Student: What surface of the target does this antibody Fv cover? Here are the sequences.

Target: MLNIDILQDLYKKNKKCGLGTGIQIVTAEDGSWNVFIDLFNTDYEGKIFDPVDIHKSSNNWVRCFKENQIFKGFGGTENLEDILEIFNKWLNNREAQISKLAQQY

Starting heavy and light chains: VH: QVQLVQSGAEVKKPGSSVKVSCKASGGTFSNIVIHWVRQAPGQGLEWIGRIQVSNGYTNYNQKFKGRATITADKSTSTAYMELSSLRSEDTAVYYCARAGRKRGKVSIYWGQGTLVTVSS VL: QIQLTQSPSSLSASVGDRVTITCSASSSVSSIYWYQQKPGKAPKAWIYYASNLQSGVPSRFSGSGSGTDYTLTISSLQPEDFATYYCQQRYGGKATFGGGTKVEIK

Predicted structure:
Amino acid sequence: MLNIDILQDLYKKNKKCGLGTGIQIVTAEDGSWNVFIDLFNTDYEGKIFDPVDIHKSSNNWVRCFKENQIFKGFGGTENLEDILEIFNKWLNNREAQISKLAQQY
Amino acid sequence: QVQLVQSGAEVKKPGSSVKVSCKASGGTFSNIVIHWVRQAPGQGLEWIGRIQVSNGYTNYNQKFKGRATITADKSTSTAYMELSSLRSEDTAVYYCARAGRKRGKVSIYWGQGTLVTVSS
Amino acid sequence: QIQLTQSPSSLSASVGDRVTITCSASSSVSSIYWYQQKPGKAPKAWIYYASNLQSGVPSRFSGSGSGTDYTLTISSLQPEDFATYYCQQRYGGKATFGGGTKVEIK
């Protein structure tokens, strides 16, 4: 199952979680990836996300946390897939596998 | 302006069923979540369940699973909560509530409540 | 099922007093709401996401907390604050309410 398929399924199941909200994947001027996923009114509202902060170099890092029922993922130029992987493992209750990703760094 | 108007008070016999309606106006009905909550006389609030109107997806308090059925009719902008096998302990005011979010702010609107009395 | 325990169940206080109401969850949650309810009326949304005041809520109200322990505080109690206050959590597409705290003004 591709990480992007899981995002599409979340959107289809929980669309209209509020005005101006949903899923955003954007690039910032500093070269980082920014991922925002609104969890309001979803099955994952209220689920605790333990923050992830891994830094190897200016282009290889991830920082993920949940604030005000929004998943916020940030990463270096090479790290979009890592952000989505972290989100999907959290979504599927596989937080131990997130720790395994951190060991690689 | 979001408004939720509920059906009128009902008196029911034990063992029967009740279906309370909640009509929404002043907003988009197909894109909201409707919650149902009850309050027995002198008691606190008790969550029954919810429906995501766009796709009909429901979640229930396990206490009411098998007895409560929450539905929505997009054509009339109305949500329903049906409770079967009524007992005297089901006497309560039943509320519907709409939860939404706009620009990060949560808005929750409540109906006026429907008194359901279960007596022999 | 996440259970919420509110404390105290009731209290009486004087105008001007600082009042604190607690809400404890049986396991950690990040989605706590507070409601005010006056006798004979539907509840009103009061605080969302633990600390954000709903529109029209006086600034003497505040909310705080994380994990399992949350509070609602009234910094200077006013006569119009007579009500029952409920916390609510939302988790897994479900919700539960605390038992409520009745606040009476002497």
């Amino acid at each position: 199952m591709l990480n992007i398929d899981i995002l599409q399924d979340l959107y289809k199941k929980n669309k209209k979680c509020g005005l101006g909200t949903g899923i955003q994947i954007v690039t910032a001027e500093d070269g980082s990836w920014n991922v925002f996923i609104d969890l309001f009114n979803t099955d994952y509202e209220g689920k605790i996300f333990d923050p992830v902060d891994i830094h190897k170099s200016s282009n290889n890092w991830v920082r993920c946390f949940k604030e005000n029922q929004i998943f916020k993922g940030f990463g270096g130029t090479e790290n979009l897939e890592d952000i989505l992987e972290i989100f999907n493992k959290w979504l599927n209750n596989r937080e131990a596998q997130i720790s395994k990703l951190a060991q690689q760094y | 302006q979001v408004q939720l108007v509920q059906s009128g008070a009902e008196v029911k016999k034990p063992g029967s069923s009740v279906k309370v309606s909640c009509k929404a106006s002043g907003g988009t009905f197909s894109n909201i979540v409707i919650h149902w909550v009850r309050q027995a006389p002198g008691q606190g609030l008790e969550w029954i369940g919810r429906i995501q109107v766009s796709n009909g997806y429901t979640n229930y308090n396990q206490k009411f699973k098998g007895r409560a059925t929450i539905t929505a009719d997009k054509s009339t902008s109305t949500a329903y909560m049906e409770l079967s096998s009524l007992r005297s302990e089901d006497t309560a005011v039943y509320y519907c509530a709409r939860a939404g979010r706009k620009r990060g702010k949560v808005s929750i609107y409540w109906g006026q409540g429907t008194l359901v009395t279960v007596s022999s | 099922q996440i259970q919420l325990t509110q404390s105290p169940s009731s209290l009486s206080a004087s105008v001007g007093d600082r009042v604190t109401i607690t809400c404890s969850a049986s396991s950690s949650v990040s989605s706590i709401y507070w409601y005010q309810q006056k006798p004979g009326k539907a509840p009103k949304a009061w605080i969302y996401y633990a600390s954000n005041l709903q529109s029209g809520v006086p600034s003497r109200f505040s909310g705080s907390g994380s994990g399992t322990d949350y509070t609602l505080t009234i910094s200077s109690l006013q006569p119009e604050d007579f009500a029952t206050y409920y916390c609510q959590q939302r988790y897994g597409g479900k919700a539960t309410f605390g038992g409520g705290t009745k606040v009476e003004i002497k």

Tutor: It covers a patch made mostly of loops on a rhodanese-related sulfurtransferase from Clostridium. The target offers acidic Asp38, Asp43 and Glu45, hydrophobic Phe40 and Ile48, the amides Asn41, Asn68 and Gln69, and several lysines. All structures and changes in binding here come from prediction, not from lab measurement. Numbering runs sequentially along each chain, with no antibody scheme, and I call the binder's residues heavy or light. Each variant is built from the best design so far, the incumbent, and compared with it.

Student: Is light S30D, in CDR-L1, an improvement or a regression?

Tutor: A predicted improvement, and it becomes the incumbent. Light Ser30 hydrogen-bonds to target Gln69 and the backbone of Gly46. Aspartate still bonds to Gln69 and rests against Gly46, but adds a salt bridge to target Lys66. That charge pair probably outweighs the loss of a neighboring hydrogen bond, from light Ser31 to target Glu45.

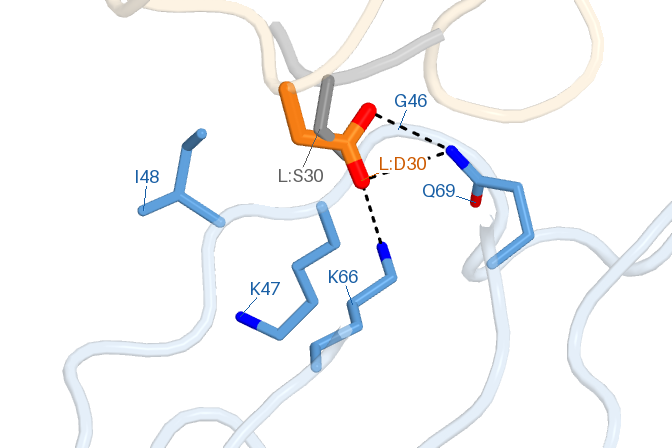
Light S30D is shown with the old side chain in gray, the new one in orange, and target Gly46, Lys66 and Gln69 in blue. Dashes in these pictures mark polar contacts in a single prediction; the discussion ignores those that don't recur across predictions.

Student: How would heavy A99Y in CDR-H3, together with light D30N, change engagement with the target?

Tutor: It weakens predicted engagement, and the variant cannot be placed reliably. Asparagine lacks the charge that pairs with target Lys66, while tyrosine adds bulk where heavy Ala99 just grazes target Asn41. Either swap could be responsible.

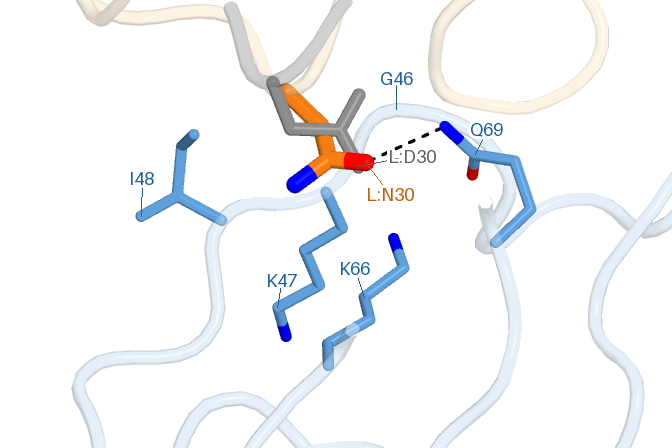
Light D30N is shown near target Gly46, Lys66 and Gln69.

Student: Does light D30L improve recognition?

Tutor: No, predicted recognition worsens sharply. There is no trustworthy arrangement to inspect, but leucine's side chain can form neither the salt bridge to target Lys66 nor a hydrogen bond to Gln69. A roughly similar shape seems no substitute for the carboxylate.

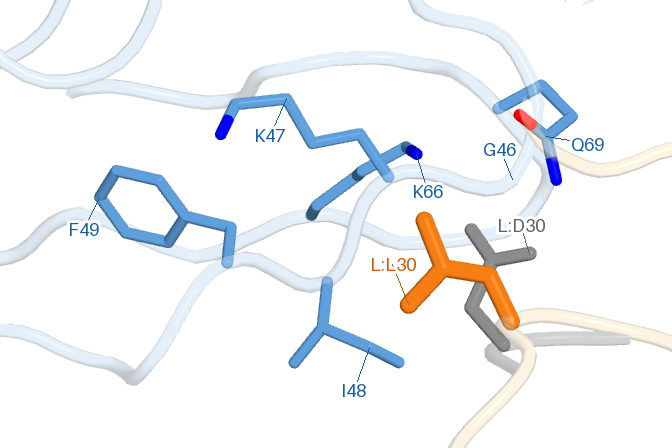
Light D30L is laid onto the earlier design's pose beside target Ile48, Lys66 and Gln69.

Student: Would you call light G93H, in CDR-L3, better, worse or a tie?

Tutor: Worse, by prediction. Light Gly93 only brushes target Asp43, and histidine's contacts are uncertain. Glycine may matter here because it takes little room or permits a backbone shape that other residues resist.

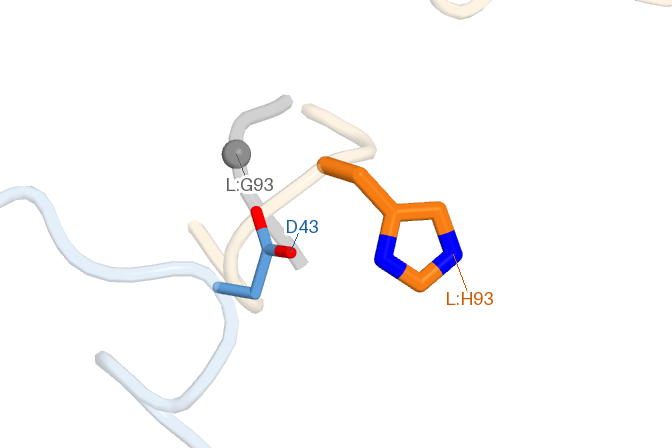
Light G93H is shown beside target Asp43.

Student: Is the variant with light D30H and light S31H a stronger binder?

Tutor: No, it is predicted to be far weaker, with no dependable placement. It removes the acid facing target Lys66 and enlarges light Ser31, which only skims target Gln69. Losing the salt bridge is a plausible cause, though the two swaps cannot be separated.

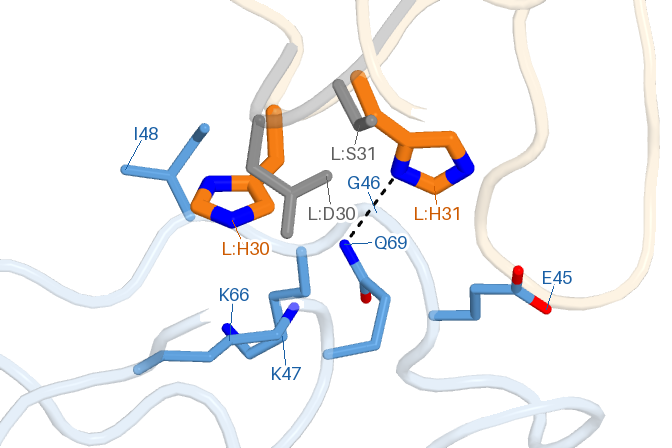
Light D30H and S31H are shown with target Glu45, Gly46, Lys66 and Gln69.

Student: Could heavy R101E, in CDR-H3, give a tighter hold?

Tutor: No, the expected hold is much looser. Heavy Arg101 forms a salt bridge with target Asp38, lies against Phe40 and hydrogen-bonds to the backbone of Asn68. Glutamate's position is uncertain, but it would presumably set one negative charge against another.

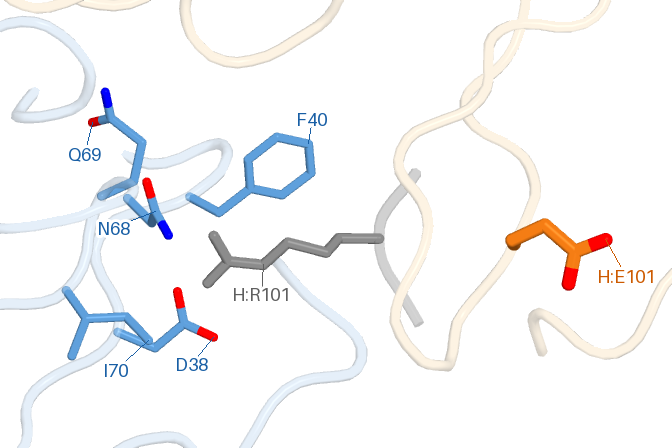
Heavy R101E is laid onto the earlier design's pose with target Asp38, Phe40 and Asn68.

Student: Is light G93E an improvement or a regression?

Tutor: A large predicted regression, without a reliable model of the complex. Both histidine and glutamate fare worse than glycine, which suggests a constraint of space or backbone shape. Repulsion from target Asp43 may account for glutamate's greater cost.

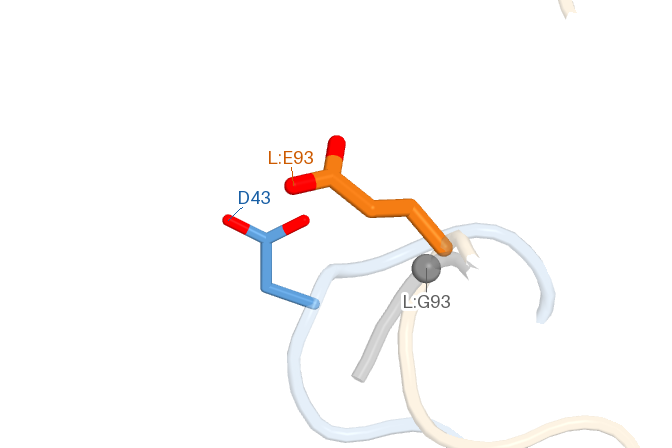
Light G93E is laid onto the earlier design's pose next to target Asp43.

Student: What does heavy R50S, in CDR-H2, do to engagement?

Tutor: It leaves computed engagement about the same, so the incumbent stays. Heavy Arg50 hydrogen-bonds to the backbone of target Asn41, whereas serine makes no lasting contact. Meanwhile light Asp30 gains packing against target Ile48, and light Ser31 a hydrogen bond to target Gln69, which may compensate.

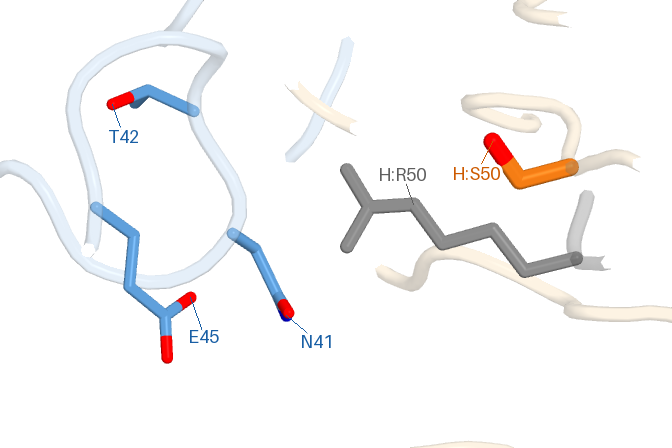
Heavy R50S is shown with target Asn41, Thr42 and Glu45.

Student: Does heavy Q52N, in the same loop, improve recognition?

Tutor: No, predicted recognition is essentially unaffected, and the swap is not kept. Heavy Gln52 rests against target Cys17, while asparagine, one carbon shorter, only grazes Cys17 and Gly18. That packing apparently contributes little.

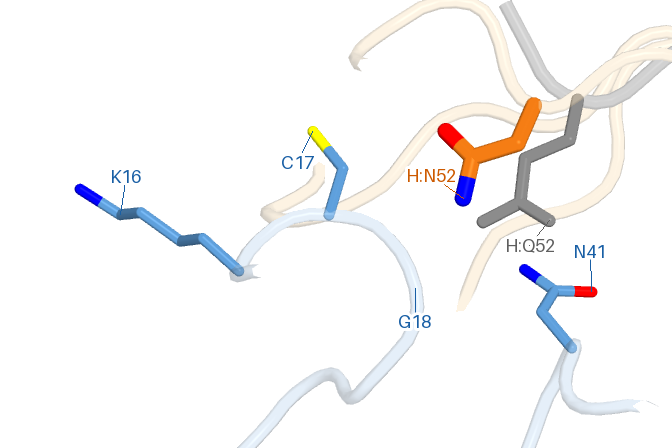
Heavy Q52N is shown near target Cys17, Gly18 and Asn41.

Student: Better, worse or a tie for light S31Q?

Tutor: Worse in the prediction. Light Ser31 skims target Gln69, and the longer glutamine brushes target Glu45, Gly46 and Gln69 without forming a firm interaction. These contacts do not explain the decline.

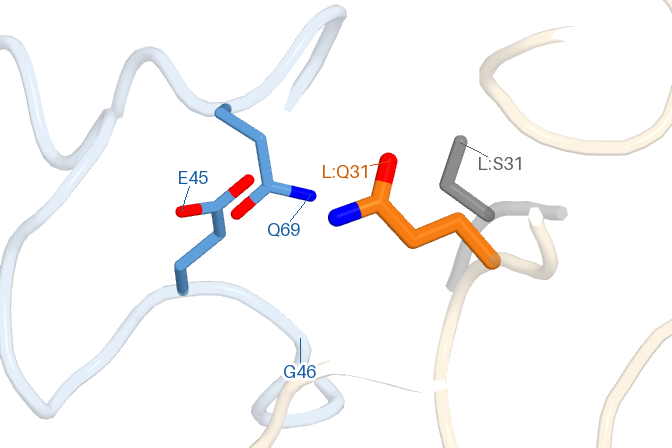
Light S31Q is shown with target Glu45, Gly46 and Gln69.

Student: Do heavy Q52F and heavy R101W together make a stronger binder?

Tutor: No, a much weaker one is predicted, and its placement is unreliable. Aromatic rings replace both the glutamine against target Cys17 and the arginine paired with target Asp38. Losing that positive charge is a reasonable suspect, given heavy R101E, but either ring could also crowd the interface.

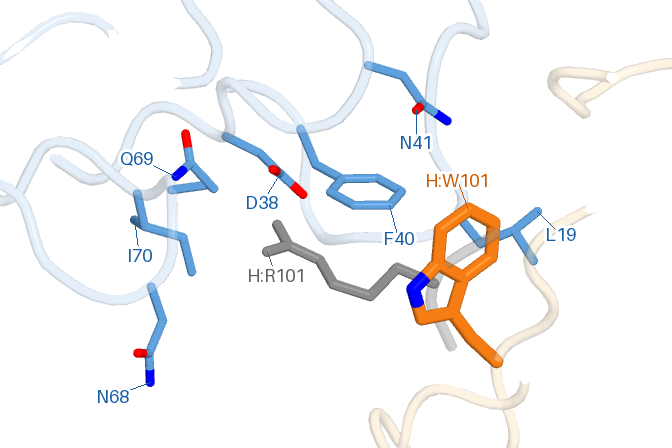
Heavy R101W is laid onto the earlier design's pose near target Asp38, Phe40 and Asn68.

Student: Could heavy N31E, in CDR-H1, tighten the hold?

Tutor: No, the modelled hold stays similar, so heavy Asn31 remains. It has only glancing contact with target Lys16 and Cys17. Glutamate gains a hydrogen bond to target Gly18, but this joins the two backbones, and the new charge finds no salt bridge.

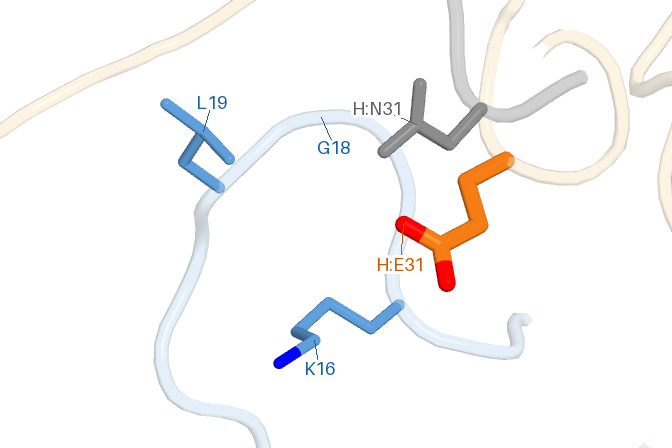
Heavy N31E is shown beside target Lys16, Gly18 and Leu19.

Student: Is heavy I32V in CDR-H1, with light R90V in CDR-L3, an improvement or a regression?

Tutor: A computed improvement, and both swaps join light S30D in the incumbent. Neither isoleucine nor valine at heavy 32 keeps contact with the target. Light Arg90 only brushes target Phe40, Glu45 and Gly46, whereas valine settles against Glu45. A compact side chain may fit better than a long one that makes no salt bridge. Still, the heavy swap could act indirectly, so neither gets sole credit.

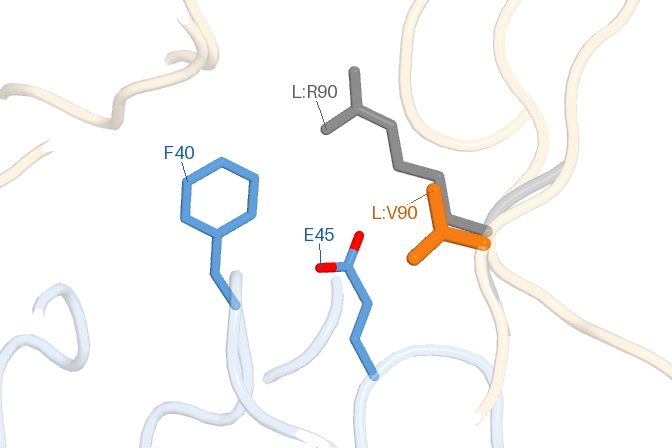
Light R90V is shown with target Phe40 and Glu45.

Student: How would light S31L change engagement?

Tutor: It weakens modelled engagement. In this incumbent, light Ser31 again hydrogen-bonds to target Glu45. Leucine lies against Glu45 and Gln69 but cannot supply that bond. Target Glu45 also loses its hydrogen bond from light Tyr33 and its packing with light Val90, and heavy Tyr57 loses packing with target Asp43. Since glutamine also fares worse, light 31 seems to suit a small residue.

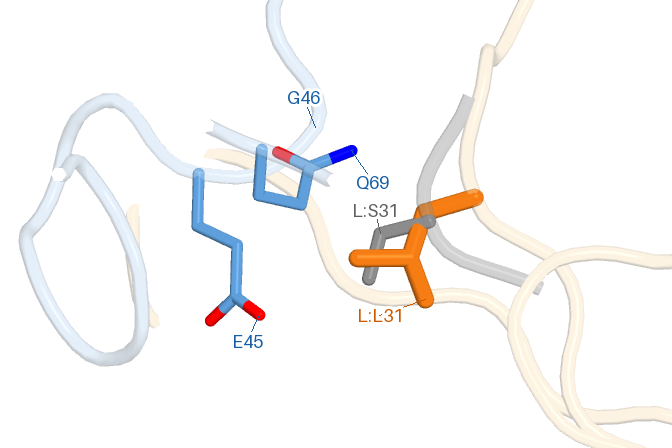
Light S31L is shown near target Glu45, Gly46 and Gln69.

Student: Does heavy S54G, in CDR-H2, confer better recognition?

Tutor: No, computed recognition is about the same, and serine stays. Heavy Ser54 skirts target Lys15, Lys16 and Cys17, while glycine grazes only Lys16. There seems to be little here to lose.

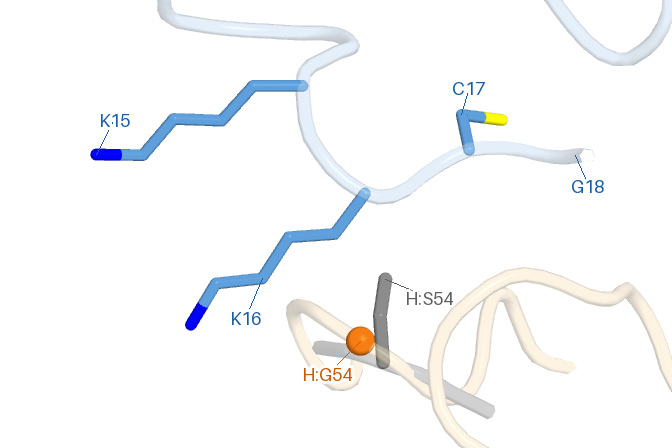
Heavy S54G is shown beside target Lys15, Lys16 and Cys17.

Student: How would you tag heavy V33L in CDR-H1 plus heavy Y57V in CDR-H2: better, worse or tie?

Tutor: Far worse, as predicted against the incumbent. Leucine at heavy 33 lies against target Asn41, as valine does. Replacing heavy Tyr57, however, removes both a hydrogen bond and packing with target Asp43. Heavy Arg50, Gln52 and Ala99 also lose their hydrogen bonds to target Asn41. The larger leucine may disturb that network, the missing tyrosine may loosen it, or both.

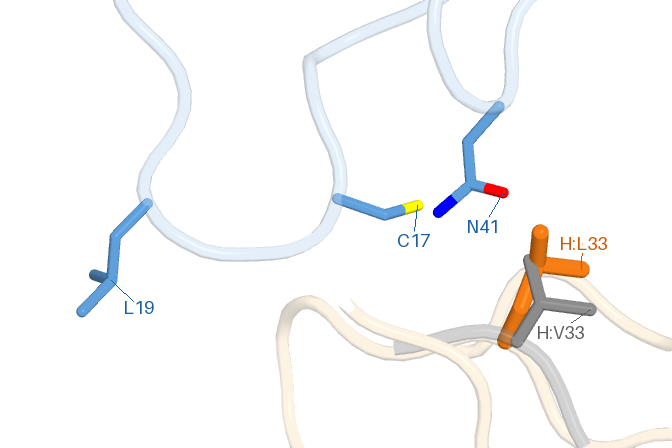
Heavy V33L is shown with target Cys17, Leu19 and Asn41.

Student: Is the heavy R101K variant a stronger binder?

Tutor: Yes, it is predicted to be stronger, and it becomes the incumbent. Lysine keeps the salt bridge to target Asp38 and the packing against Phe40, while giving up arginine's bond to the Asn68 backbone. Light Asn52 now hydrogen-bonds to target Asn68 and light Ser31 rests against target Gln69, although light Asp30 loses packing with target Gly46. The slimmer positive group may let the light chain settle more favorably.

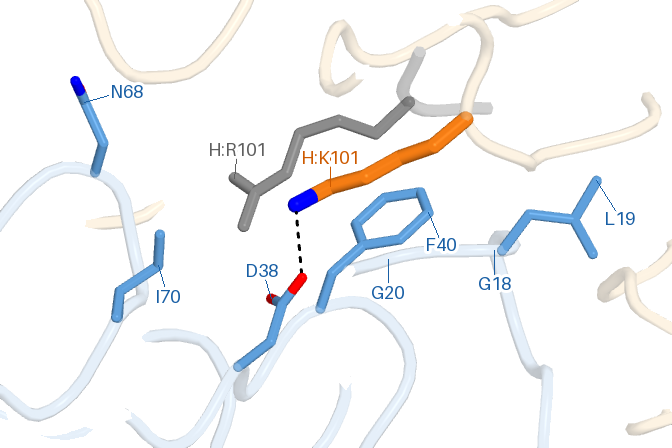
Heavy R101K is shown with target Asp38, Phe40 and Asn68.

Student: Could heavy N59R, in CDR-H2, give a tighter hold?

Tutor: No, the expected hold is similar, so the incumbent stands. Heavy Asn59 hardly reaches target Asp43. Arginine forms a salt bridge with it, as heavy Arg50 now does too. But the new charge sits close to target Lys13, and heavy Tyr57 loses its hydrogen bond to target Asp43, so gains and costs plausibly cancel.

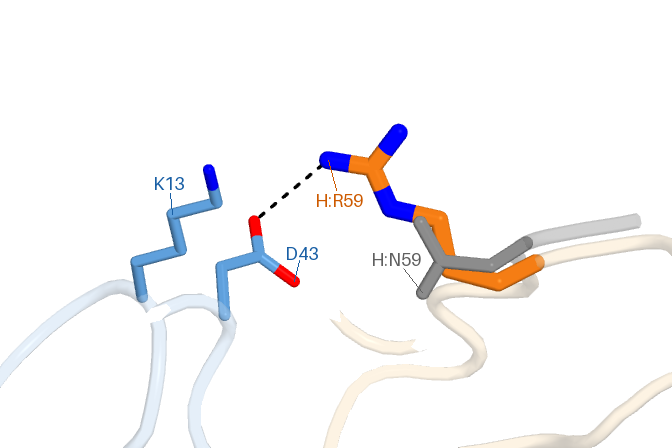
Heavy N59R is shown with target Lys13 and Asp43.

Student: Which design is best overall?

Tutor: The one carrying light S30D, light R90V, heavy I32V and heavy R101K. It is predicted to bind far better than the start, and its interface is modelled with confidence.

Its sequence is: VH: QVQLVQSGAEVKKPGSSVKVSCKASGGTFSNVVIHWVRQAPGQGLEWIGRIQVSNGYTNYNQKFKGRATITADKSTSTAYMELSSLRSEDTAVYYCARAGKKRGKVSIYWGQGTLVTVSS VL: QIQLTQSPSSLSASVGDRVTITCSASSSVDSIYWYQQKPGKAPKAWIYYASNLQSGVPSRFSGSGSGTDYTLTISSLQPEDFATYYCQQVYGGKATFGGGTKVEIK

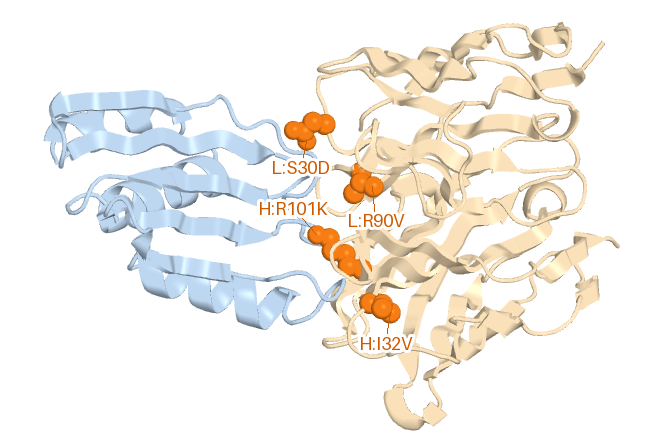
The whole final complex is shown with the target in pale blue, the binder in pale orange, and the side chains that differ from the start as orange spheres.

Student: So what does this target want from a binder?

Tutor: The predictions favor two charge pairs: aspartate at light 30 for target Lys66, and a positive side chain at heavy 101 for target Asp38, with lysine ahead of arginine. Heavy Lys101 and Val106 also cover target Phe40.

They favor keeping the polar network as well. The hydroxyls of light Ser31 and Tyr33 bond to target Glu45, heavy Tyr57 and the backbone of light Gly92 bond to target Asp43, and heavy Val33 sits against target Asn41 amid several hydrogen bonds. Light 93 does best as glycine among the residues tried. Valine at light 90 is supported only in combination with valine at heavy 32.

The predictions argue against removing either charge pair, enlarging light 31 or 93, or combining heavy V33L with Y57V. Heavy 31, 50, 52, 54 and 59 each tolerate the single swap tried, without gain. Even an added salt bridge may bring no predicted benefit when it comes with a nearby like charge and a lost hydrogen bond.